Mutating a minibinder against a thioesterase

Target thioesterase: MENLYFDYVLRTRYGETDQMGVIYYGNYPQYLELGRVEWLRSLGISYKEMEKEGVMLPVVSLHIDYKKPAFYDELITIRTQLKELPSSKITFDYQIINEKGEVISTANTTLVFVDVNTWRPVRCPQRILAAIQQKMKS

Starting binder: MKYSEELEKLMSRMSPRLRKRVQFAINIARDMADDAKENDNRKVDKDVIADSIAAEALATFFDIVDDPEDRKLLREFAHALKKDLLERLEQ

This is the structural model for those sequences.
Amino acid sequence: MENLYFDYVLRTRYGETDQMGVIYYGNYPQYLELGRVEWLRSLGISYKEMEKEGVMLPVVSLHIDYKKPAFYDELITIRTQLKELPSSKITFDYQIINEKGEVISTANTTLVFVDVNTWRPVRCPQRILAAIQQKMKS
Amino acid sequence: MKYSEELEKLMSRMSPRLRKRVQFAINIARDMADDAKENDNRKVDKDVIADSIAAEALATFFDIVDDPEDRKLLREFAHALKKDLLERLEQ
């Protein structure tokens, strides 16, 4: 059984820090977004293609727990994981991991599949659900 | 629901399609701010909370909008949305 997580590595930049050289917590959502975008792309899924098919995936819930600071010019790993099959919602868990292997933050986002014309929730498109299920079987 | 003068001014510069999308984002962002108030997120400054919610509420839109003018408007909108959320958090 393969893990349903994807690790994305990035280097923090000076412009992301506060005056103490610590990464400003308000920049963490950018890291989460990168993590889930790349998670979806690992399954052949992009937001642009979903929009062309009439579906958007806005974020409707965000929780972040800050454990340890991150510093400028560090490599951090954004580990993004899907723990359950999506319905009209898809929920990701995140770990932000520093170079020492320490989990410095955890997070959770919930996104909703919506019809671009009606703005009402729809079920996860079958193509996407099938891609997730196929990954789980291998 | 009332939008701030700053938000209304920015939305008036958007196409009807983009305007409808960001109005949806405002509603979701305000719901997330209300949830943050109820969960007593005292360890983190309200400024950080407002920035975080504004960023995530608009994240998907930044992923699909390619037009440079629209992207500039969305960046300005994110700052205005942060202010709206901060005022809401401080009430």

All structures here were modeled, and every effect on binding is a computed estimate that has not been tested by experiment.

1. With V48T+D63L, the mutant was predicted to outperform the starting design as a binder. Both positions lay on binder helix 3. D63 had sat close to the like charge of target E33, whereas leucine packed against target E33 and V37 and kept touching Y47. T48 held on to target Y25 but let go of Y24. Replacing repulsion with nonpolar contact was a plausible cause, though neither mutation was tried alone. This became the current lead.

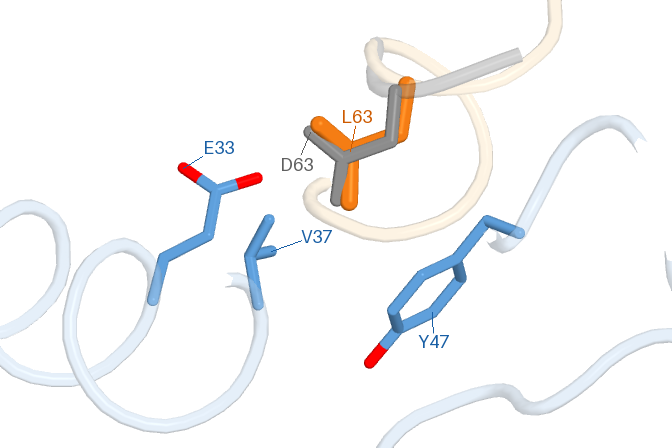
D63L beside target E33, V37 and Y47, with the old side chain gray, the new one orange and target residues blue. In every panel, a dashed line is a polar contact in that particular model; the description keeps to bonds found in a majority of the models.

2. R17H+S52Y+T60M made predicted binding far weaker and was dropped. In the lead, R17 on helix 2 paired with target E51, S52 rested on target P29, and T60 lay against target Y47, L57 and P58, hydrogen bonding to the L57 backbone. The mutant could not be placed reliably, so crowding by the larger side chains and loss of polar bonds remained guesses.

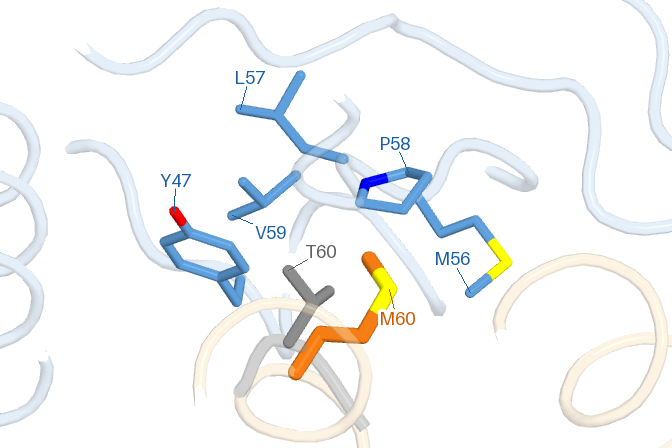
T60M laid onto the earlier design's pose, near target Y47, L57 and P58.

3. The S52N+E56Q change badly hurt modeled binding, and the lead stayed. On helix 3, S52 had touched target P29, while E56 lay against target P29, V59 and L62 and formed a salt bridge with R36. Glutamine has nearly glutamate's shape without its charge, making that bridge a suspect, but no dependable complex emerged to check.

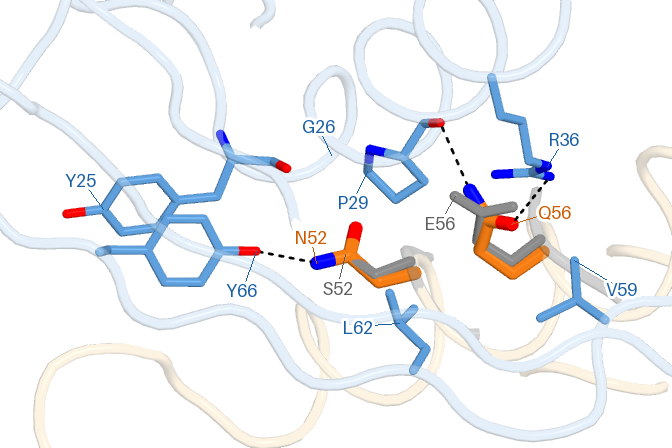
E56Q and S52N near target Y25, P29, R36 and L62.

4. Had R17F+D35K gone ahead, the current lead would have been by far the better predicted binder. These helix 2 mutations removed the charge paired with target E51 and reversed one that grazed target H63. Either could have mattered, since the mutant found no convincing placement.

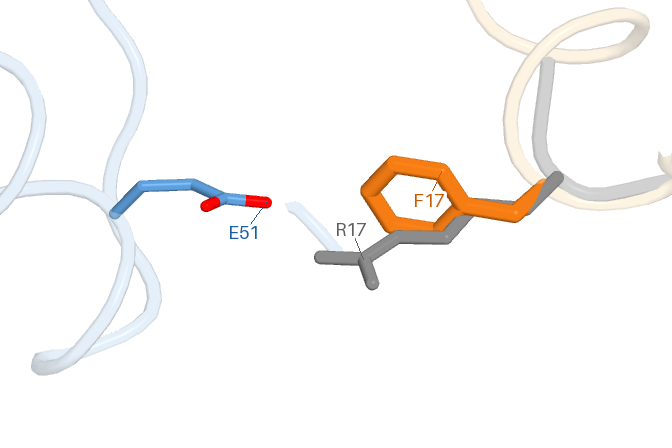
R17F laid onto the earlier design's pose, beside target E51.

5. T48E made computed binding much weaker and was rejected. Threonine had touched only target Y25, while glutamate also reached Y24, and binder D47 and S52 gained hydrogen bonds to the target. The contacts therefore did not explain the loss. One possibility was the cost of stripping water from a carboxylate against aromatic rings, which neither valine nor threonine had to pay.

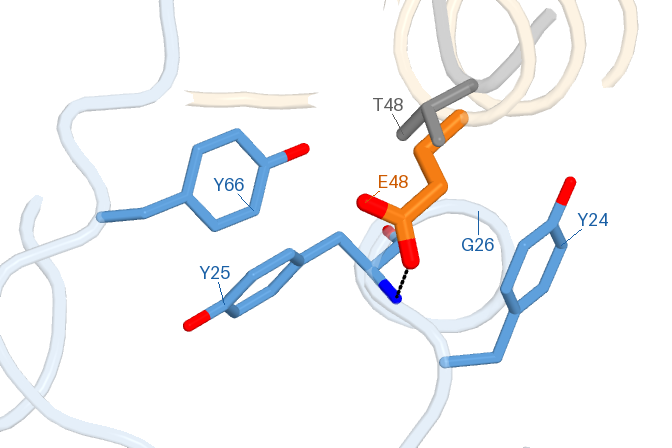
T48E beside target Y24, Y25, G26 and Y66.

6. The A59R+F61Y change severely hurt predicted binding and was not kept. On helix 3, A59 had only skimmed target E33 and R36, and F61 had leaned on target M56 and W119. Arginine might have been too long or repelled by target R36, and tyrosine added a hydroxyl to a nonpolar contact. The modeled complex was too uncertain to separate these ideas.

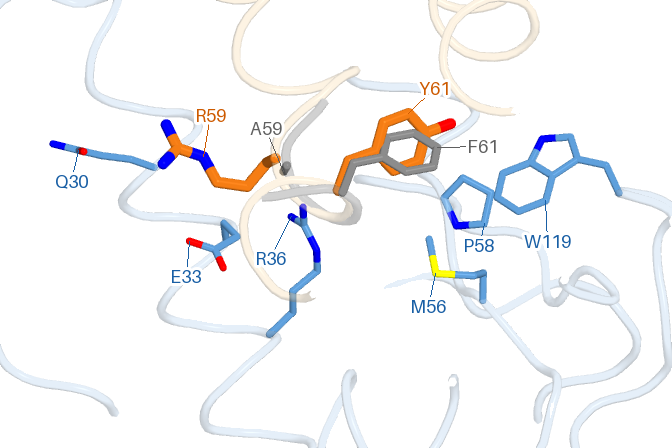
F61Y and A59R near target E33, R36, M56 and W119.

7. With S52N+A59S, the mutant was expected to bind better than the current lead, and replaced it. N52 kept the contact with target P29 and added hydrogen bonds to target Y66 and the Y25 backbone. S59 hydrogen bonded to target E33 and R36, which alanine had hardly reached; a hydroxyl suits such a pair because it can both donate and accept. The result also made E56Q the likelier culprit in mutant 3.

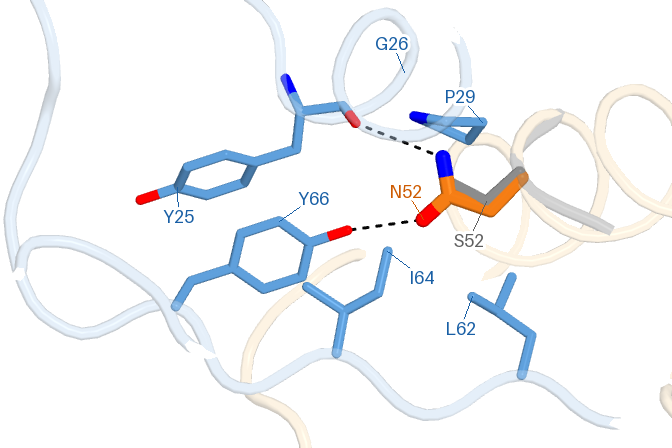
S52N among target Y25, P29 and Y66.

8. I53M+I64L made modeled binding far weaker, so the lead stood. On helix 3, M53 pressed on target L62, which isoleucine had only brushed, and L64 added target K48 to its contacts with Y47, E51 and M56. However, hydrogen bonds vanished from binder D51, N52 and S59 to target Y24, Y25 and E33, respectively. The reshaped side chains may have nudged the helix out of position.

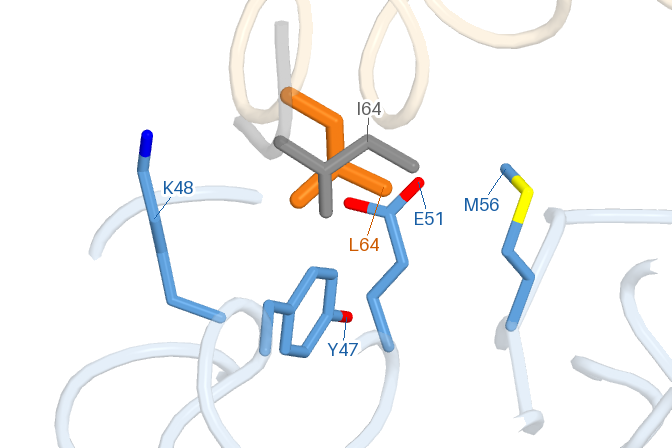
I64L against target Y47, K48, E51 and M56.

9. The M32K+A55G change greatly hurt computed binding and was discarded. M32 on helix 2 had covered target strand residues V60 and S61, and A55 on helix 3 had met target P29. No trustworthy bound structure resulted. In principle, lysine brought charge to a largely nonpolar contact, while glycine removed a methyl group and could have loosened the helix.

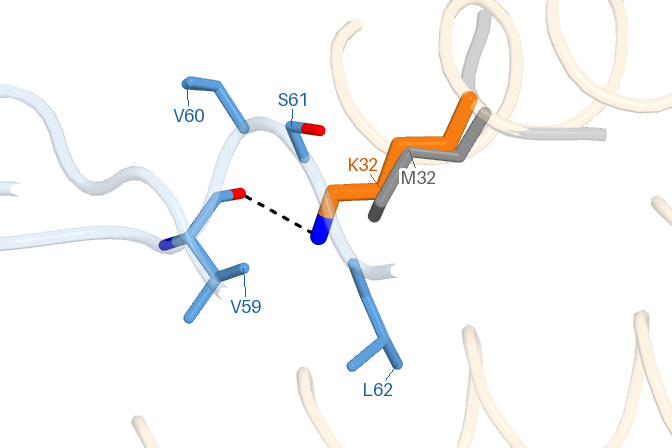
M32K near target V59, V60, S61 and L62.

10. Had D51V+E56W+D66T been adopted, predicted binding would have fallen far below the current lead's. Each mutation removed an acid with a partner: D51 had hydrogen bonded to target Y24, E56 had paired with target R36, and loop residue D66 with target K48. Those losses or tryptophan's bulk could have been responsible, but the mutant's position on the target was unresolved.

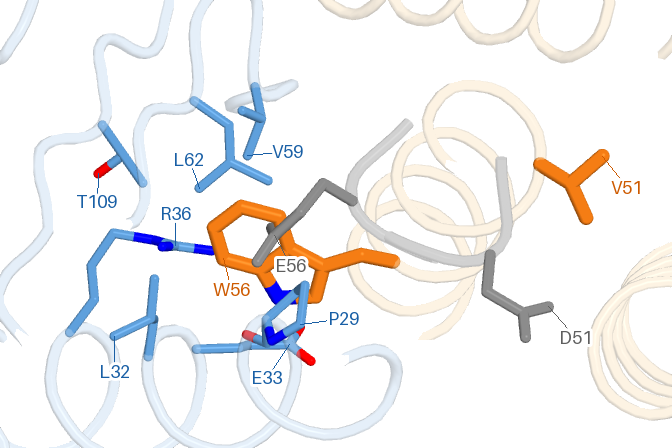
E56W and D51V near target P29, R36, V59 and L62.

11. I28A made predicted binding stronger and was carried forward. Alanine on helix 2 still touched target V60, as isoleucine had. Binder F24 now reached target V60 and V114, and binder R21 reached target M56, suggesting that the smaller side chain let its neighbors settle closer. The gain came despite losing the D51 hydrogen bond to target Y24 and the E56 contact with target V59.

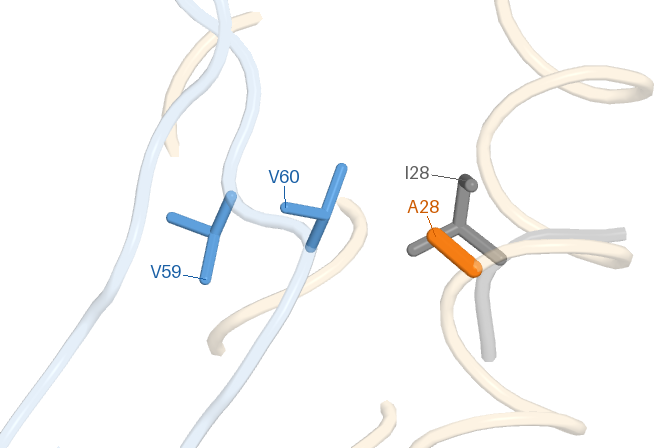
I28A beside target V59 and V60.

12. The K20G+R21M+I64V change helped modeled binding and gave the new lead. On helix 2, G20 nearly lost lysine's contact with target W119, while M21 kept touching W119 but gave up target M56 and the salt bridge to E51. V64 retained isoleucine's partners, target Y47, K48, E51 and M56. With no contacts added, the gain had no clear explanation, and no single mutation could take the credit.

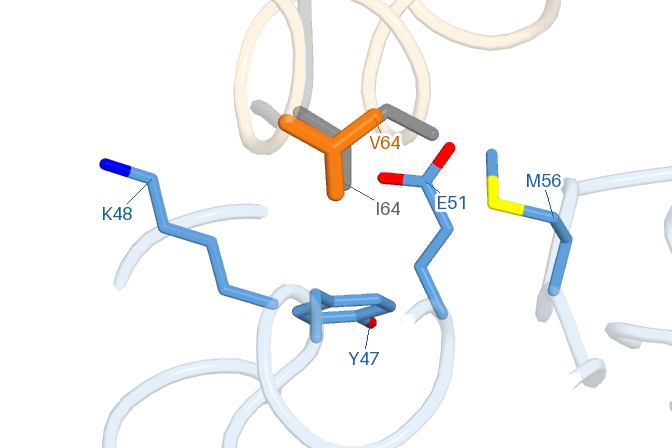
I64V against target Y47, K48, E51 and M56.

13. Had R17F+D66Q gone ahead, the mutant would have trailed the current lead by a wide margin in predicted binding. R17 and D66 had formed salt bridges with target E51 and K48, and neither neutral replacement could do so. No reliable complex was obtained. R17F had now appeared in two heavy losses, though never alone.

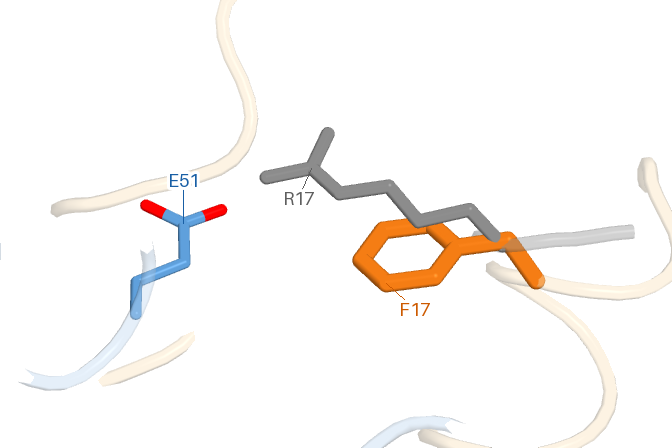
R17F beside target E51.

14. K43N made computed binding essentially no different, so lysine stayed. In its binder loop, K43 had formed a salt bridge with target D65, lain against target Y66 and hydrogen bonded to that residue's backbone. Asparagine kept no lasting contact. Those interactions apparently added little, perhaps because water competed well for them.

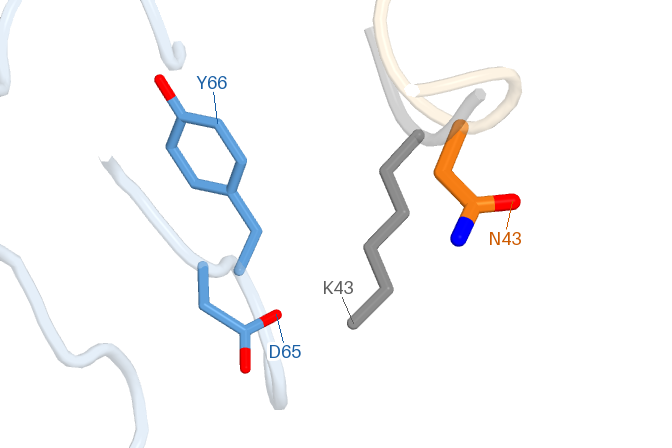
K43N near target D65 and Y66.

15. The S12A+R17K change was about neutral for predicted binding and was left out. Position 12 on helix 1 had no persistent target contact either way. K17 preserved the salt bridge to target E51, as expected of another long, positive side chain, while binder V64 slipped away from target K48.

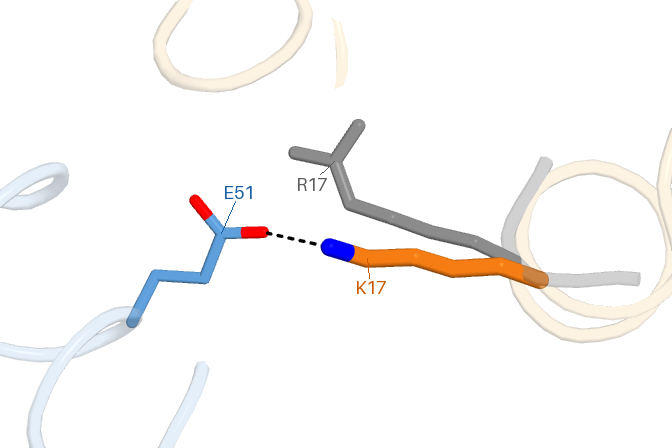
R17K beside target E51.

16. With D45A, the mutant roughly matched the current lead in modeled binding and did not replace it. Neither side chain at this loop position engaged the target steadily. Elsewhere, binder D51 regained its hydrogen bond to target Y24 and binder V44 lost touch with target Y25, with no evident net effect.

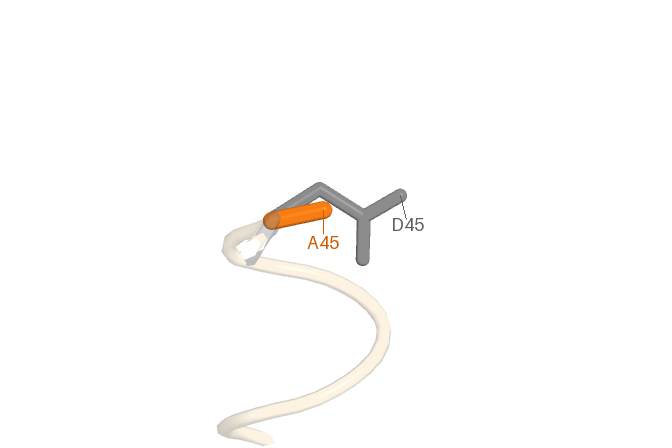
D45A, with no target residue close enough to draw.

17. R17K alone made little difference to expected binding, and arginine was retained. As in mutant 15, lysine kept the salt bridge with target E51 and binder V64 lost target K48. Set beside the histidine and phenylalanine mutants, this suggested that positive charge mattered more here than arginine's shape.

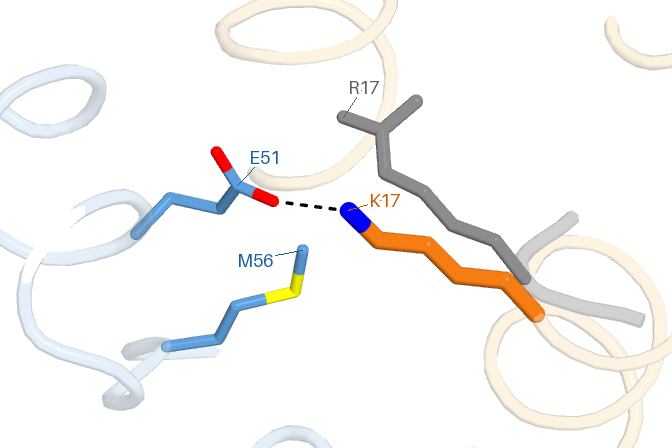
R17K near target E51 and M56.

18. The A33V+D45A change hurt predicted binding and was rejected. Neither position held a target contact before or after, yet binder F24 lost target V112, M32 lost target L62, and S59 lost its hydrogen bond to target E33. Since D45A alone was neutral, A33V was the likely cause. Its branched side chain may have disturbed the packing of helix 2 within the binder.

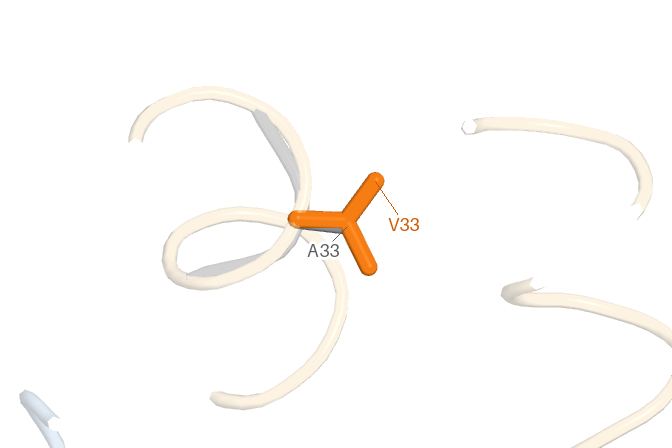
A33V, with no target residue near enough to show.

19. With L7Q, the mutant was predicted to bind about as well as the current lead, which was kept. Neither leucine nor glutamine at this helix 1 position made steady contact with the target. Binder K43 lost its salt bridge to target D65 at no apparent cost, in agreement with mutant 14.

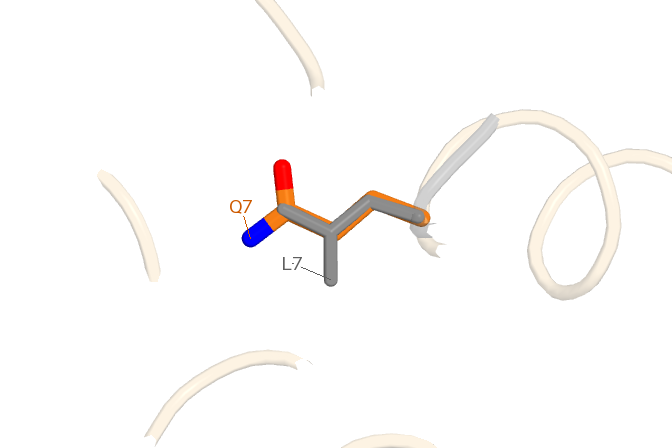
L7Q, with no target residue within drawing range.

The best design carried K20G+R21M+I28A+V48T+S52N+A59S+D63L+I64V and was predicted to bind far better than the start, with a confidently modeled interface.

Final binder: MKYSEELEKLMSRMSPRLRGMVQFAINAARDMADDAKENDNRKVDKDTIADNIAAEALSTFFLVVDDPEDRKLLREFAHALKKDLLERLEQ

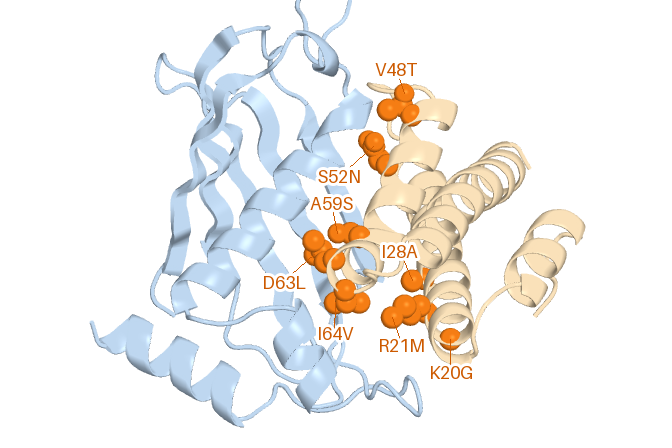
The final complex, with the target pale blue, the binder pale orange and side chains that differ from the start as orange spheres.

Against this target, the predictions favored a helix 3 that combined compact polar residues with nonpolar packing. On the polar side, binder T48 met target Y25, N52 bonded to target Y66, acidic E56 paired with target R36, S59 bonded to target E33 and R36, and T60 bonded to the target L57 backbone. On the nonpolar side, A55 sat on target P29, F61 on target M56, P58 and W119, L63 on target V37 and Y47, and V64 on target Y47 and M56.

On helix 2, they favored a small residue at 28, with aromatic F24 spread across target P58, V60, V112, V114 and W119, M21 against target W119, and M32 along target V59 to L62. Arginine or lysine at 17 suited target E51, and every lead kept loop residue D66 opposite target K48, whereas the K43 contacts appeared dispensable.

The predictions argued against glutamate at binder position 48 and probably valine at 33. Less certainly, because the mutations came in groups, they disfavored an acid at 63, lost charge at 17, 56 or 66, bulky residues at 52, 59 or 60, lysine at 32, glycine at 55, and the pair I53M+I64L.